The target is a helix-turn-helix protein from Acidaminococcaceae, possibly one domain of a longer chain.

Target: MDILEKECRRIGLNIMFRRKELQMTQETLASLSGVSRSRISDIERGREVFKISSLMLIAEALQIDYRELLK

Starting design, a nanobody: QVQLQESGGGLVQAGGSLRLSCAVSGSFDIIVESDWYRQAPGKQRELVASLDYDGDTDYADSVKGRFTITRDNAKNTVYLQMNSLKPEDTAVYYCHARIYDEDSDDPTEDYWGQGTQVTVSS

Here is the predicted structure of the unmutated complex.
């Protein structure tokens, strides 16, 4: 697994765990972030390289600094 | 170690139904994603159905309305219900899972079953 794929999977898991912590559905996260539900699903699964702007919108909806999602 | 074991494949008439099972065993924390892939002779392996941690599903267009992926969390088993089978569905079907283990250095790891043959006769 290359470094890009590994990091996308790590960030995707952090998004999923934070969303679940807030008891939020993927559809609610999509509504709040403006990122489509299907893209949120792909991002959480680590299936797709995403833009930092998408990450920032998602982080705002999750009430967390986007840099925390990178840890 | 995690192991995936498929069952339920076989020979069936066109228009018939089969139910595939994939039992996940071993030591792990979370099954993040469960999938069924298939590979027909001379073709690339393709995603057939996917089920994420929240229970949301995606299907290949060729199987929508005919196939259903479900999960029994108590048994750590994923199912693929295949209805209205066509000869074009003939393939080896593979179970795949992405699994999170807090003690692992990798964020998730991929596990594959050995595959089960599905043959649909006309």
């Amino acid at each position: 697994m290359d470094i890009l794929e590994k990091e996308c999977r790590r960030i995707g898991l952090n998004i999923m765990f934070r969303r679940k912590e807030l008891q939020m559905t993927q559809e609610t996260l999509a509504s709040l972030s403006g990122v489509s539900r299907s893209r949120i699903s792909d991002i959480e699964r680590g299936r797709e390289v995403f833009k930092i702007s998408s990450l920032m919108l998602i982080a705002e909806a999750l009430q967390i600094d986007y840099r925390e999602l990178l840890k | 170690q995690v192991q995936l074991q498929e069952s339920g494949g076989g020979l069936v008439q066109a228009g018939g139904s089969l139910r595939l099972s994939c039992a996940v065993s071993g030591s792990f924390d979370i099954i993040v994603e469960s999938d069924w892939y298939r590979q027909a002779p001379g073709k690339q392996r393709e995603l057939v159905a996917s089920l994420d941690y929240d229970g949301d599903t995606d299907y290949a267009d060729s199987v929508k309305g005919r196939f259903t992926i479900t999960r029994d969390n108590a048994k750590n088993t994923v199912y693929l219900q295949m209805n209205s089978l066509k000869p074009e569905d003939t393939a080896v079907y593979y179970c795949h899972a992405r699994i999170y283990d807090e003690d692992s250095d990798d964020p998730t790891e991929d596990y594959w079953g050995q595959g089960t043959q599905v043959t649909v006769s006309s």

Every pose and every ranking below comes from structure prediction; none of it has been measured.

### Round 1: D110W

Problem: Asp110 sits in the binder's CDR3, one of its three binding loops (residues are counted straight along the chain). The baseline, meaning the best design so far, is the starting design. What happens when this small acid becomes a large aromatic?

Solution: D110W is predicted to bind more weakly, so the baseline keeps Asp110. The model settles on no dependable pose with either residue, so there are no contacts to explain the drop.

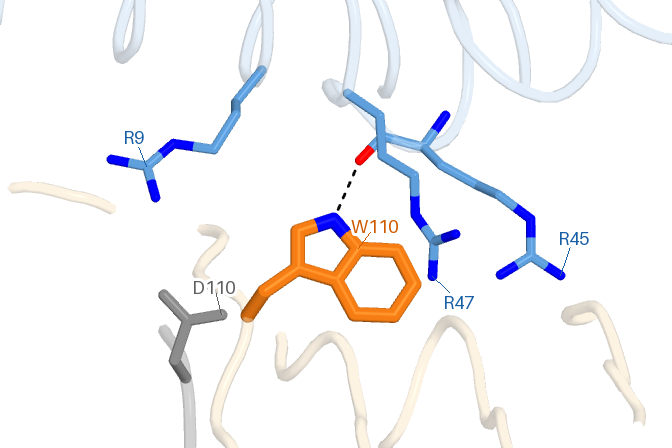
Close-up of D110W, with the old side chain gray, the new one orange, and the target's Arg9, Arg45 and Arg47 blue. In every panel, a dashed line is a polar contact in that particular model; the text counts only contacts that most of the models share.

### Round 2: D110N

Problem: Asn is almost the same size as Asp but has no charge. Does binder position 110 accept that quieter swap?

Solution: D110N is predicted to impair binding, and Asp110 stays. Shape barely changes here, so the missing negative charge may be what matters. That is only an inference, because the pose is again unsettled before and after.

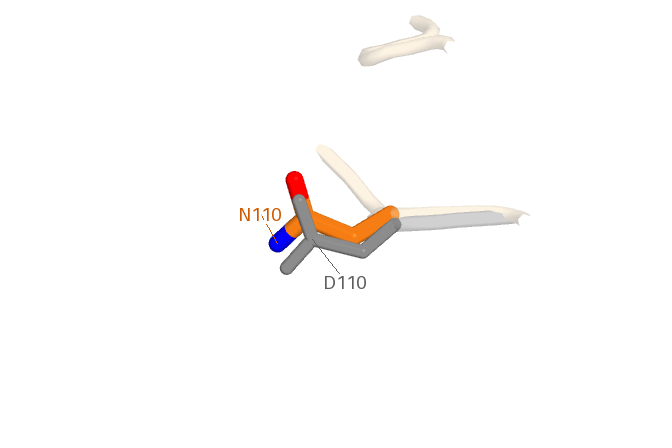
Close-up of D110N, with the old binder laid onto the new pose; no target residue is close enough to be drawn.

### Round 3: R98S

Problem: Arg98, also in the binder's CDR3, is long and positively charged. What does the design lose or gain if it becomes a short, neutral Ser?

Solution: The mutation is predicted to be harmless, with no real change in either direction, and the baseline keeps Arg98. Neither version has a trustworthy pose, so what Arg98 does at the interface remains open.

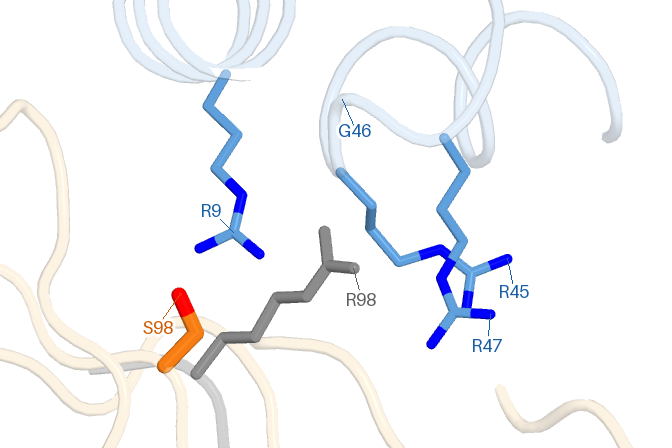
Close-up of R98S, with the target's Arg9, Arg45, Gly46 and Arg47.

### Round 4: D35E, Y53T, D106G, P107W

Problem: Four binder mutations arrive together: D35E in CDR1, Y53T in CDR2, and D106G and P107W in CDR3. How does the set fare?

Solution: The modelled interface deteriorates, and none of the four is kept. With all of them changed at once and no reliable pose on either side, the loss can't be pinned on any one.

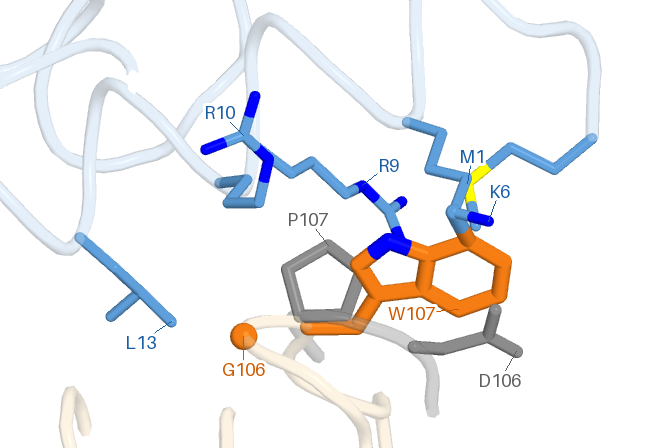
Close-up of P107W and D106G, with the target's Met1, Lys6, Arg9, Arg10 and Leu13.

### Round 5: S50A

Problem: Ser50 lies in the binder's CDR2. S50A removes only its hydroxyl. Is so small a trim noticeable?

Solution: Yes: S50A is predicted to be harmful, and Ser50 stays. The hydroxyl may be useful for its polarity, but without a settled pose no contact can be named to support that.

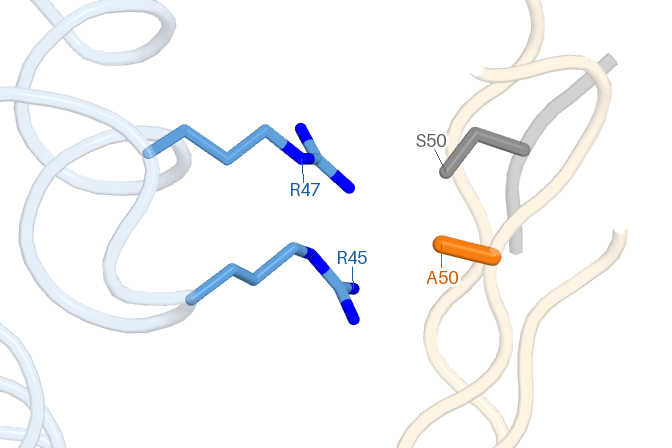
Close-up of S50A, with the target's Arg45 and Arg47.

### Round 6: D56N

Problem: Asp56 is another CDR2 residue of the binder. D56N keeps the size and gives up the charge, as D110N did in CDR3. Does the same swap have the same effect here?

Solution: No. D56N is predicted to bind more tightly, and it joins the baseline. The design now has a confident pose, in which Asn56 hydrogen-bonds to the target's Gln26 and packs against its Arg37. A neutral amide is a natural partner for the neutral amide of Gln26, which may be part of the reason. The old Asp56 had no dependable contacts to compare.

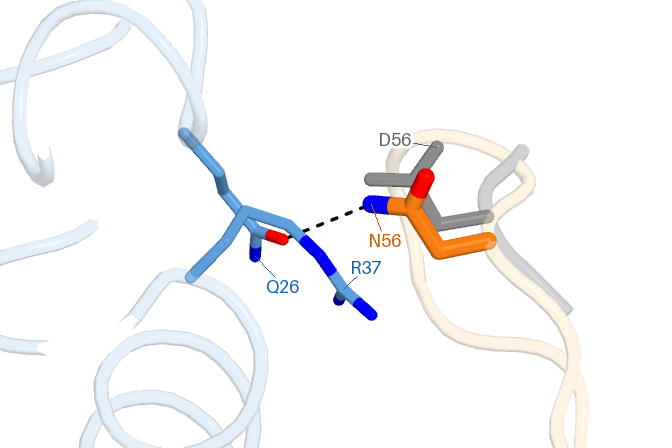
Close-up of D56N, with the target's Gln26 and Arg37.

### Round 7: P107Q

Problem: With a pose in hand, the binder's Pro107 can be seen lying against the target's Lys6, Arg9 and Arg10. What if this rigid CDR3 residue becomes a flexible, polar Gln?

Solution: P107Q is predicted to bind much more weakly, and Pro107 stays. The confident pose disappears along with those three contacts. Losing proline's stiffness may unsettle the loop, though the contacts alone can't prove it.

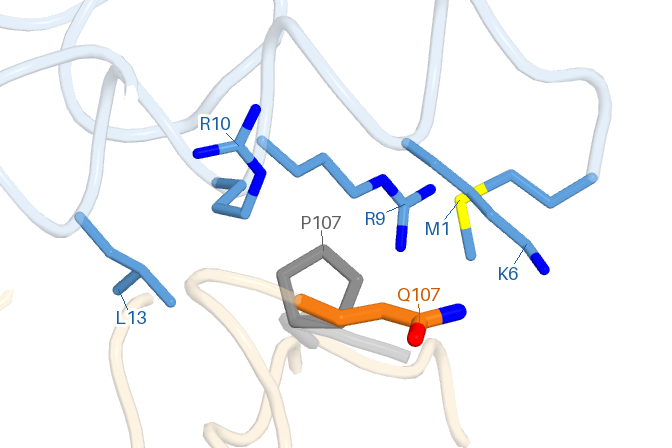
Close-up of P107Q, with the variant laid onto the earlier design's pose beside the target's Met1, Lys6, Arg9, Arg10 and Leu13.

### Round 8: Y100E

Problem: Tyr100, in the binder's CDR3, packs on Leu13 and Phe17 of a target helix. Can a charged Glu take its place?

Solution: Y100E is predicted to be severely harmful, and the baseline is unchanged. The settled pose is lost. The likely reason is that Leu13 and Phe17 form a greasy patch, which offers a negative charge nothing to pair with.

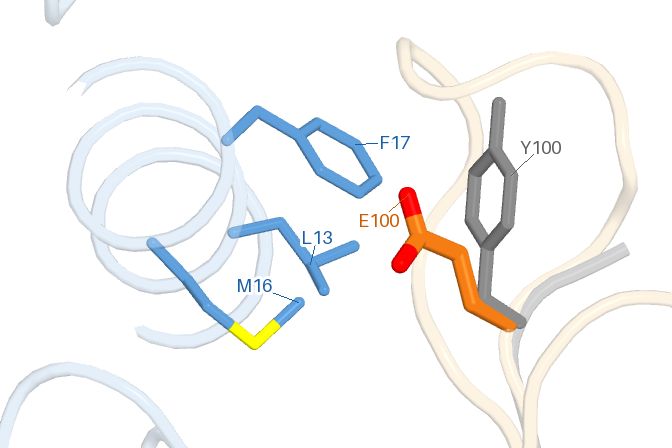
Close-up of Y100E, with the variant laid onto the earlier design's pose beside the target's Leu13, Met16 and Phe17.

### Round 9: D110T

Problem: The pose now shows the binder's Asp110 forming a salt bridge with the target's Arg9, although the target's Glu5, a like charge, is also close. Would an uncharged Thr do as well?

Solution: Far from it: D110T is predicted to impair binding badly, and Asp110 remains. No confident pose survives. Thr can't form a salt bridge with Arg9, an explanation that would also suit the losses with Trp and Asn.

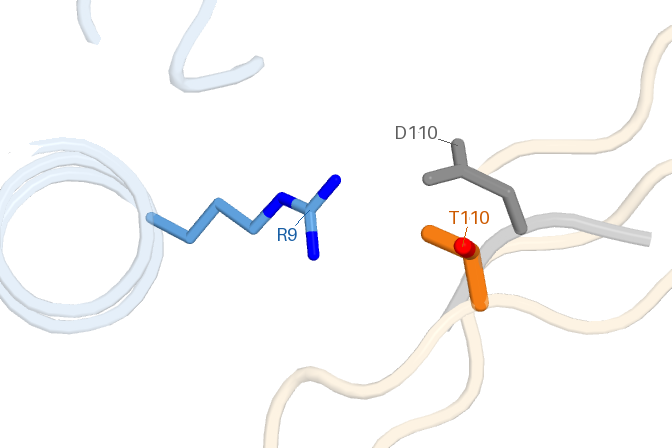
Close-up of D110T, with the target's Arg9.

### Round 10: Y53S, D58E, R98Y, E109A

Problem: Four binder mutations come as a set: Y53S and D58E in CDR2, R98Y and E109A in CDR3. In the baseline, Tyr53 packs on the target's Met16 and Lys20, Asp58 has no steady contact, Arg98 lies against the target's like-charged Arg9 while its side chain hydrogen-bonds to the backbone of Arg45, and Glu109 grazes Arg9. What does the set do?

Solution: The modelled interface improves, and all four join the baseline. Ser53 keeps only a light touch on Met16 and Lys20. Glu58 forms salt bridges with the target's Arg45 and Arg47, despite Asp42 nearby. Tyr98 packs on Arg9 and Arg45, and Ala109 grazes Lys6 and Arg9. Thr108 gains contacts with Lys6 and Arg9, while Pro107 gives up its packing. Removing the clash of charge between Arg98 and Arg9 may help, but the four can't be credited separately.

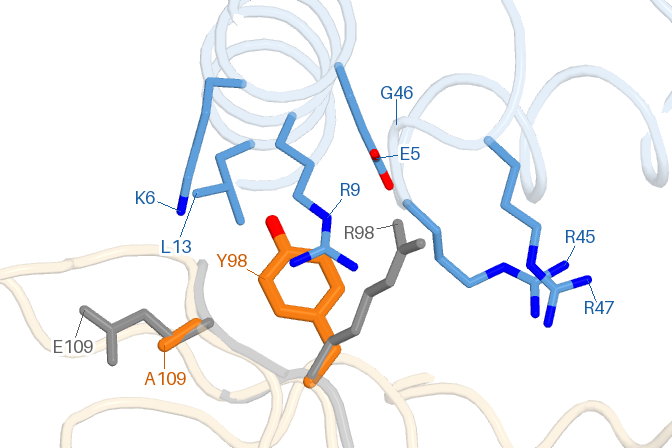
Close-up of R98Y and E109A, with target residues including Lys6, Arg9, Leu13 and Arg45.

### Round 11: Y100I

Problem: Glu failed at binder position 100, facing a greasy patch. Is a greasy but non-aromatic Ile enough?

Solution: It isn't: Y100I is predicted to bind much more weakly, and Tyr100 stays. The packing on the target's Leu13 and Phe17 goes, together with the confident pose. Ile is smaller and has no ring, so the site seems to want an aromatic side chain, not just an oily one.

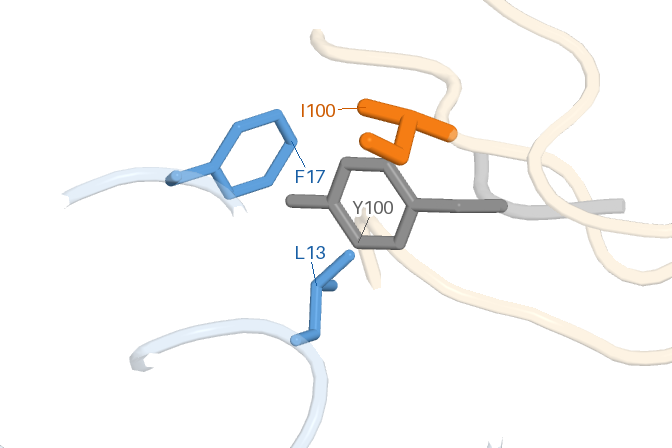
Close-up of Y100I, with the target's Leu13 and Phe17.

### Round 12: I30L

Problem: Ile30, in the binder's CDR1, packs on the target's Phe17. Leu has the same atoms in a different branching. Does that matter?

Solution: I30L is predicted to be helpful, and Leu30 enters the baseline. The contacts don't explain why: Leu30 only skims Met16 and Phe17, which looks like less packing than before.

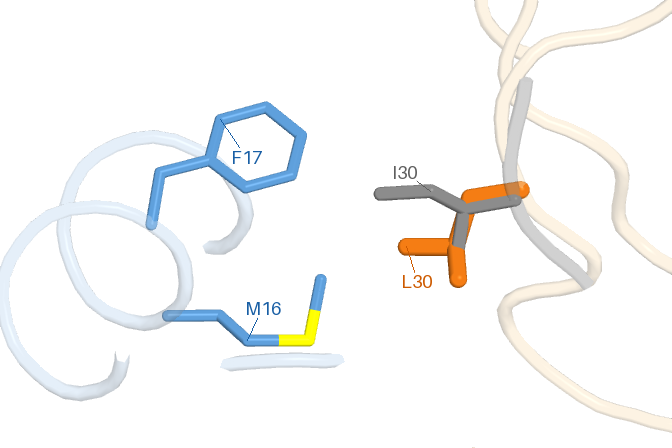
Close-up of I30L, with the target's Met16 and Phe17.

### Round 13: D52S, E58D, Y98R, A109E

Problem: E58D, Y98R and A109E return three binder positions to their original residues, and D52S is new. Asp52, in CDR2, lightly touches the target's Gln26, Ser41 and Arg45. What does the combination do?

Solution: It is predicted to be very harmful, and the baseline stands. Ser52 packs on Arg45, but Asp58 keeps only the salt bridge to Arg45 and loses the one to Arg47. Arg98 is again beside like-charged Arg9, even with side-chain hydrogen bonds to the backbone of Arg45 and Gly46. Glu109 has no steady contact, and Thr108 loses its hydrogen bonds to Lys6 and Arg9. New contacts from Val32, Asp35 and Asn56 don't make up for this. The returning charge repulsion may contribute, but the shares can't be separated.

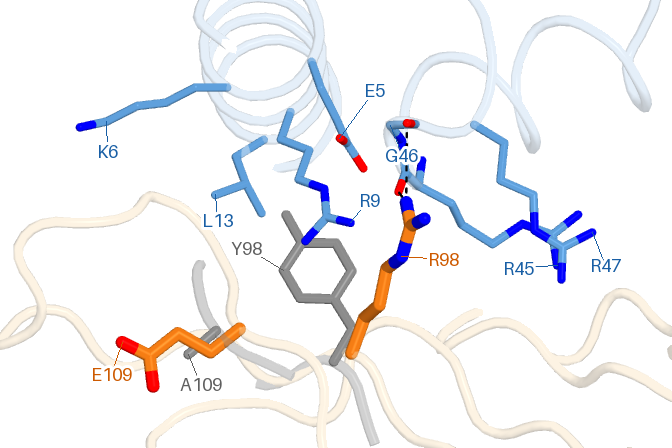
Close-up of Y98R and A109E, with target residues including Glu5, Lys6, Arg9 and Arg45.

### Round 14: S53L, Y98L, T108S, D110I

Problem: This round combines S53L in the binder's CDR2 with Y98L, T108S and D110I in its CDR3. Before the change, Ser53 skims the target's Met16 and Lys20, Tyr98 packs on Arg9 and Arg45, Thr108 hydrogen-bonds to Lys6 and Arg9, and Asp110 forms its salt bridge with Arg9. Does the interface hold?

Solution: Binding is predicted to be far weaker, and nothing is carried forward. The confident pose is gone. Ile110 has no charge to offer Arg9, which probably hurts, though the other three mutations may share the blame.

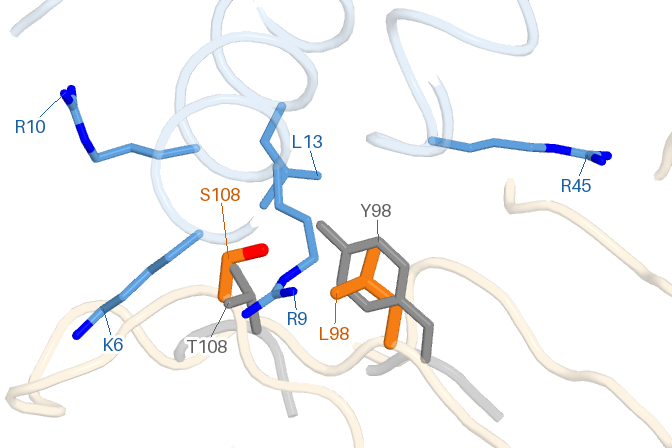
Close-up of T108S and Y98L, with the target's Lys6, Arg9, Arg10, Leu13 and Arg45.

### Round 15: D54E

Problem: Asp54, in the binder's CDR2, forms salt bridges with the target's Arg19 and Lys20 and packs on Gln26, but it sits near the like-charged Glu44. What does one extra carbon in the side chain do?

Solution: D54E is predicted to improve binding, and Glu54 joins the baseline. It keeps both salt bridges and the packing on Gln26, and is no longer close to Glu44. Easing that repulsion is a plausible cause. Nearby, Asp52 gains a salt bridge with Arg45, and Asn56 a hydrogen bond to Arg37.

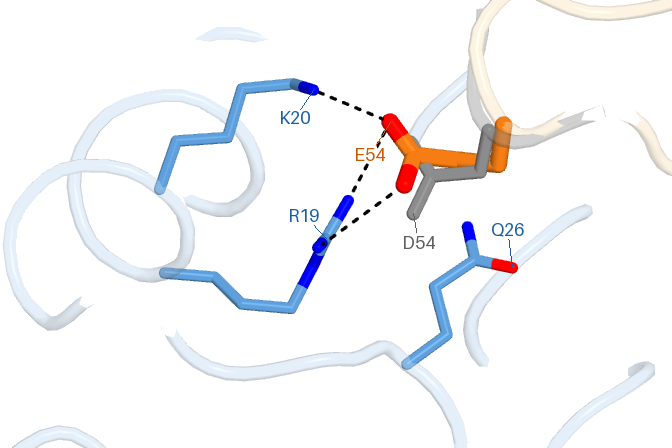
Close-up of D54E, with the target's Arg19, Lys20 and Gln26.

### Round 16: D103G

Problem: Asp103 is in the binder's CDR3 but has no steady contact with the target. Does replacing it with Gly matter?

Solution: D103G is predicted to be harmless, leaving binding about where it was, and the baseline keeps Asp103. Neither residue makes a lasting contact, which fits the flat result.

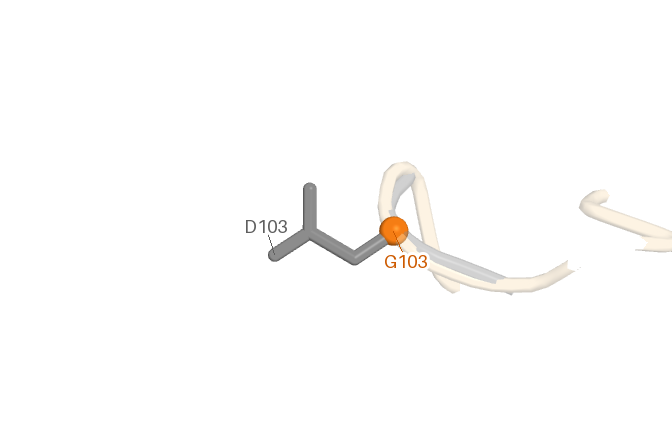
Close-up of D103G; no target residue is close enough to be drawn.

### Round 17: N56I, E58S, D106Y, A109G

Problem: N56I and E58S fall in the binder's CDR2, D106Y and A109G in its CDR3. Asn56 hydrogen-bonds to the target's Gln26 and Arg37, Glu58 bridges to Arg45 and Arg47, Asp106 bridges to Lys6, and Ala109 grazes Lys6 and Arg9. Can these four be replaced together?

Solution: The modelled interface deteriorates sharply, and all four are dropped. No confident pose remains. The set removes two acids that face basic target residues, a likely part of the damage, but no single mutation can be singled out.

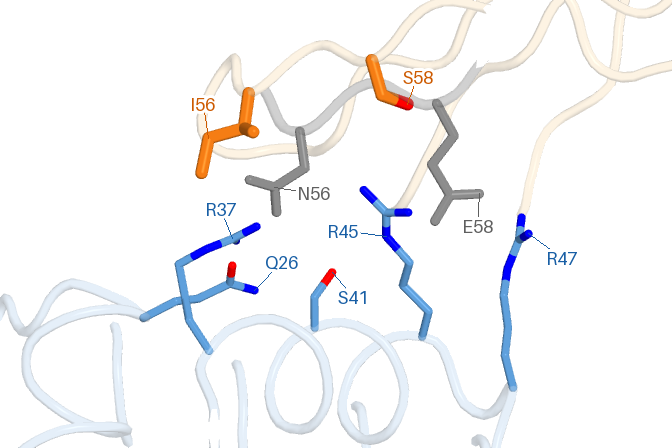
Close-up of N56I and E58S, with the target's Gln26, Arg37, Ser41, Arg45 and Arg47.

### Round 18: E33Y

Problem: Glu33, in the binder's CDR1, forms salt bridges with the target's Arg45 and Arg47. Tyr could still pack and hydrogen-bond. Is that a fair exchange?

Solution: E33Y is predicted to be strongly harmful, and Glu33 stays. Tyr33 does hydrogen-bond to Arg9 and pack on Arg45, but both salt bridges are gone. Elsewhere, Tyr98 no longer packs on Arg45, Asp106 loses its salt bridge with Lys6, and Thr108 loses its backbone hydrogen bond to Lys6. New contacts from Ser50 and Glu54 don't compensate. A neutral ring seems a poor substitute for an acid between two arginines.

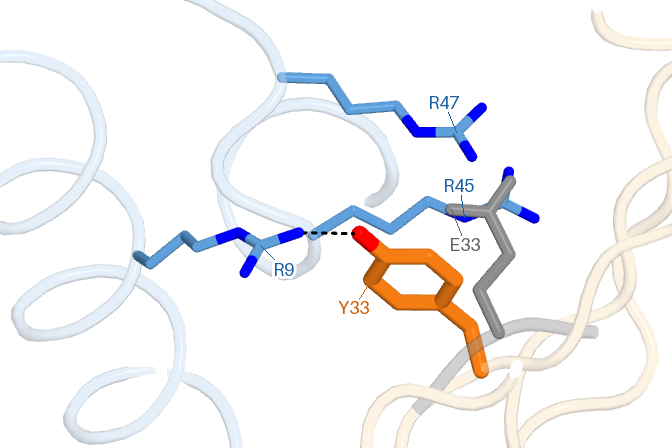
Close-up of E33Y, with the target's Arg9, Arg45 and Arg47.

### Round 19: E102A

Problem: Glu102 is a CDR3 residue of the binder with no steady target contact. Does it matter if its charged side chain is cut back to Ala?

Solution: E102A is predicted to be harmless, with binding essentially unchanged, and Glu102 is retained. As with Asp103, there is no contact to lose.

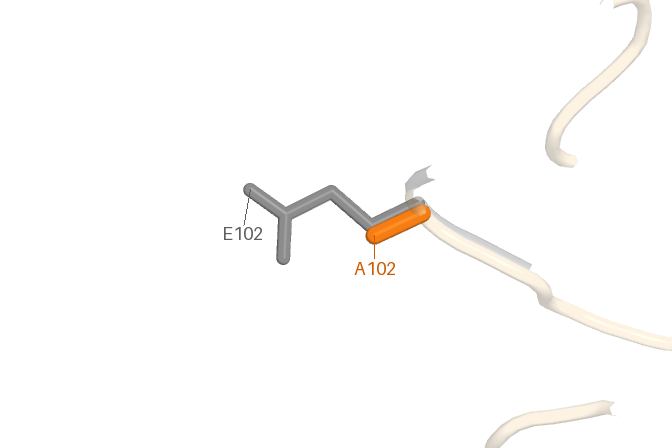
Close-up of E102A; no target residue is close enough to be drawn.

### What this target wants from a binder

The best design is the baseline left after Round 19. It carries I30L, Y53S, D54E, D56N, D58E, R98Y and E109A, and is predicted to bind far more tightly than the starting design, with a confident pose.

Best design: QVQLQESGGGLVQAGGSLRLSCAVSGSFDLIVESDWYRQAPGKQRELVASLDSEGNTEYADSVKGRFTITRDNAKNTVYLQMNSLKPEDTAVYYCHAYIYDEDSDDPTADYWGQGTQVTVSS

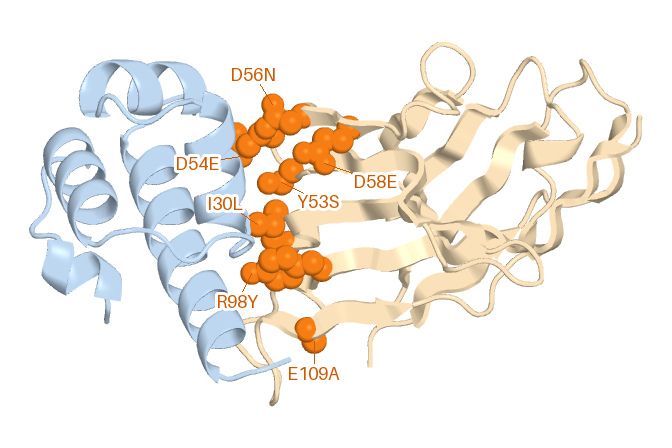
The whole final complex, with the target pale blue, the binder pale orange, and the side chains that differ from the start shown as orange spheres.

The target presents many basic residues, and the predictions favor binder acids placed to meet them. Asp110 pairs with Arg9, and every replacement tried there loses, three of them on their own. Glu33 pairs with Arg45 and Arg47, and Tyr can't stand in for it. Glu54 reaches Arg19 and Lys20, and does better than the shorter Asp. Glu58, Asp52 and Asp106 also face basic residues, but they were changed only in groups, so their individual worth is less certain.

Negative charge isn't wanted everywhere. At position 56, neutral Asn beats Asp and hydrogen-bonds to Gln26 and Arg37. At position 100, the patch of Leu13 and Phe17 calls for an aromatic: Tyr holds, while Glu and Ile both fail badly.

Other lessons are softer. Tyr98 packs well on Arg9 and Arg45, but it arrived in a group. Pro107 is best left alone, since Gln does great harm there, even though its own target contacts are later lost. Ser50 is better kept than cut to Ala, and Leu30 is favored over Ile for reasons the contacts don't show. Positions 102 and 103 touch nothing steadily and tolerate change.

What the predictions advise against is removing an acid that faces an arginine, placing a charge against the greasy patch, and setting a binder arginine beside Arg9 without need.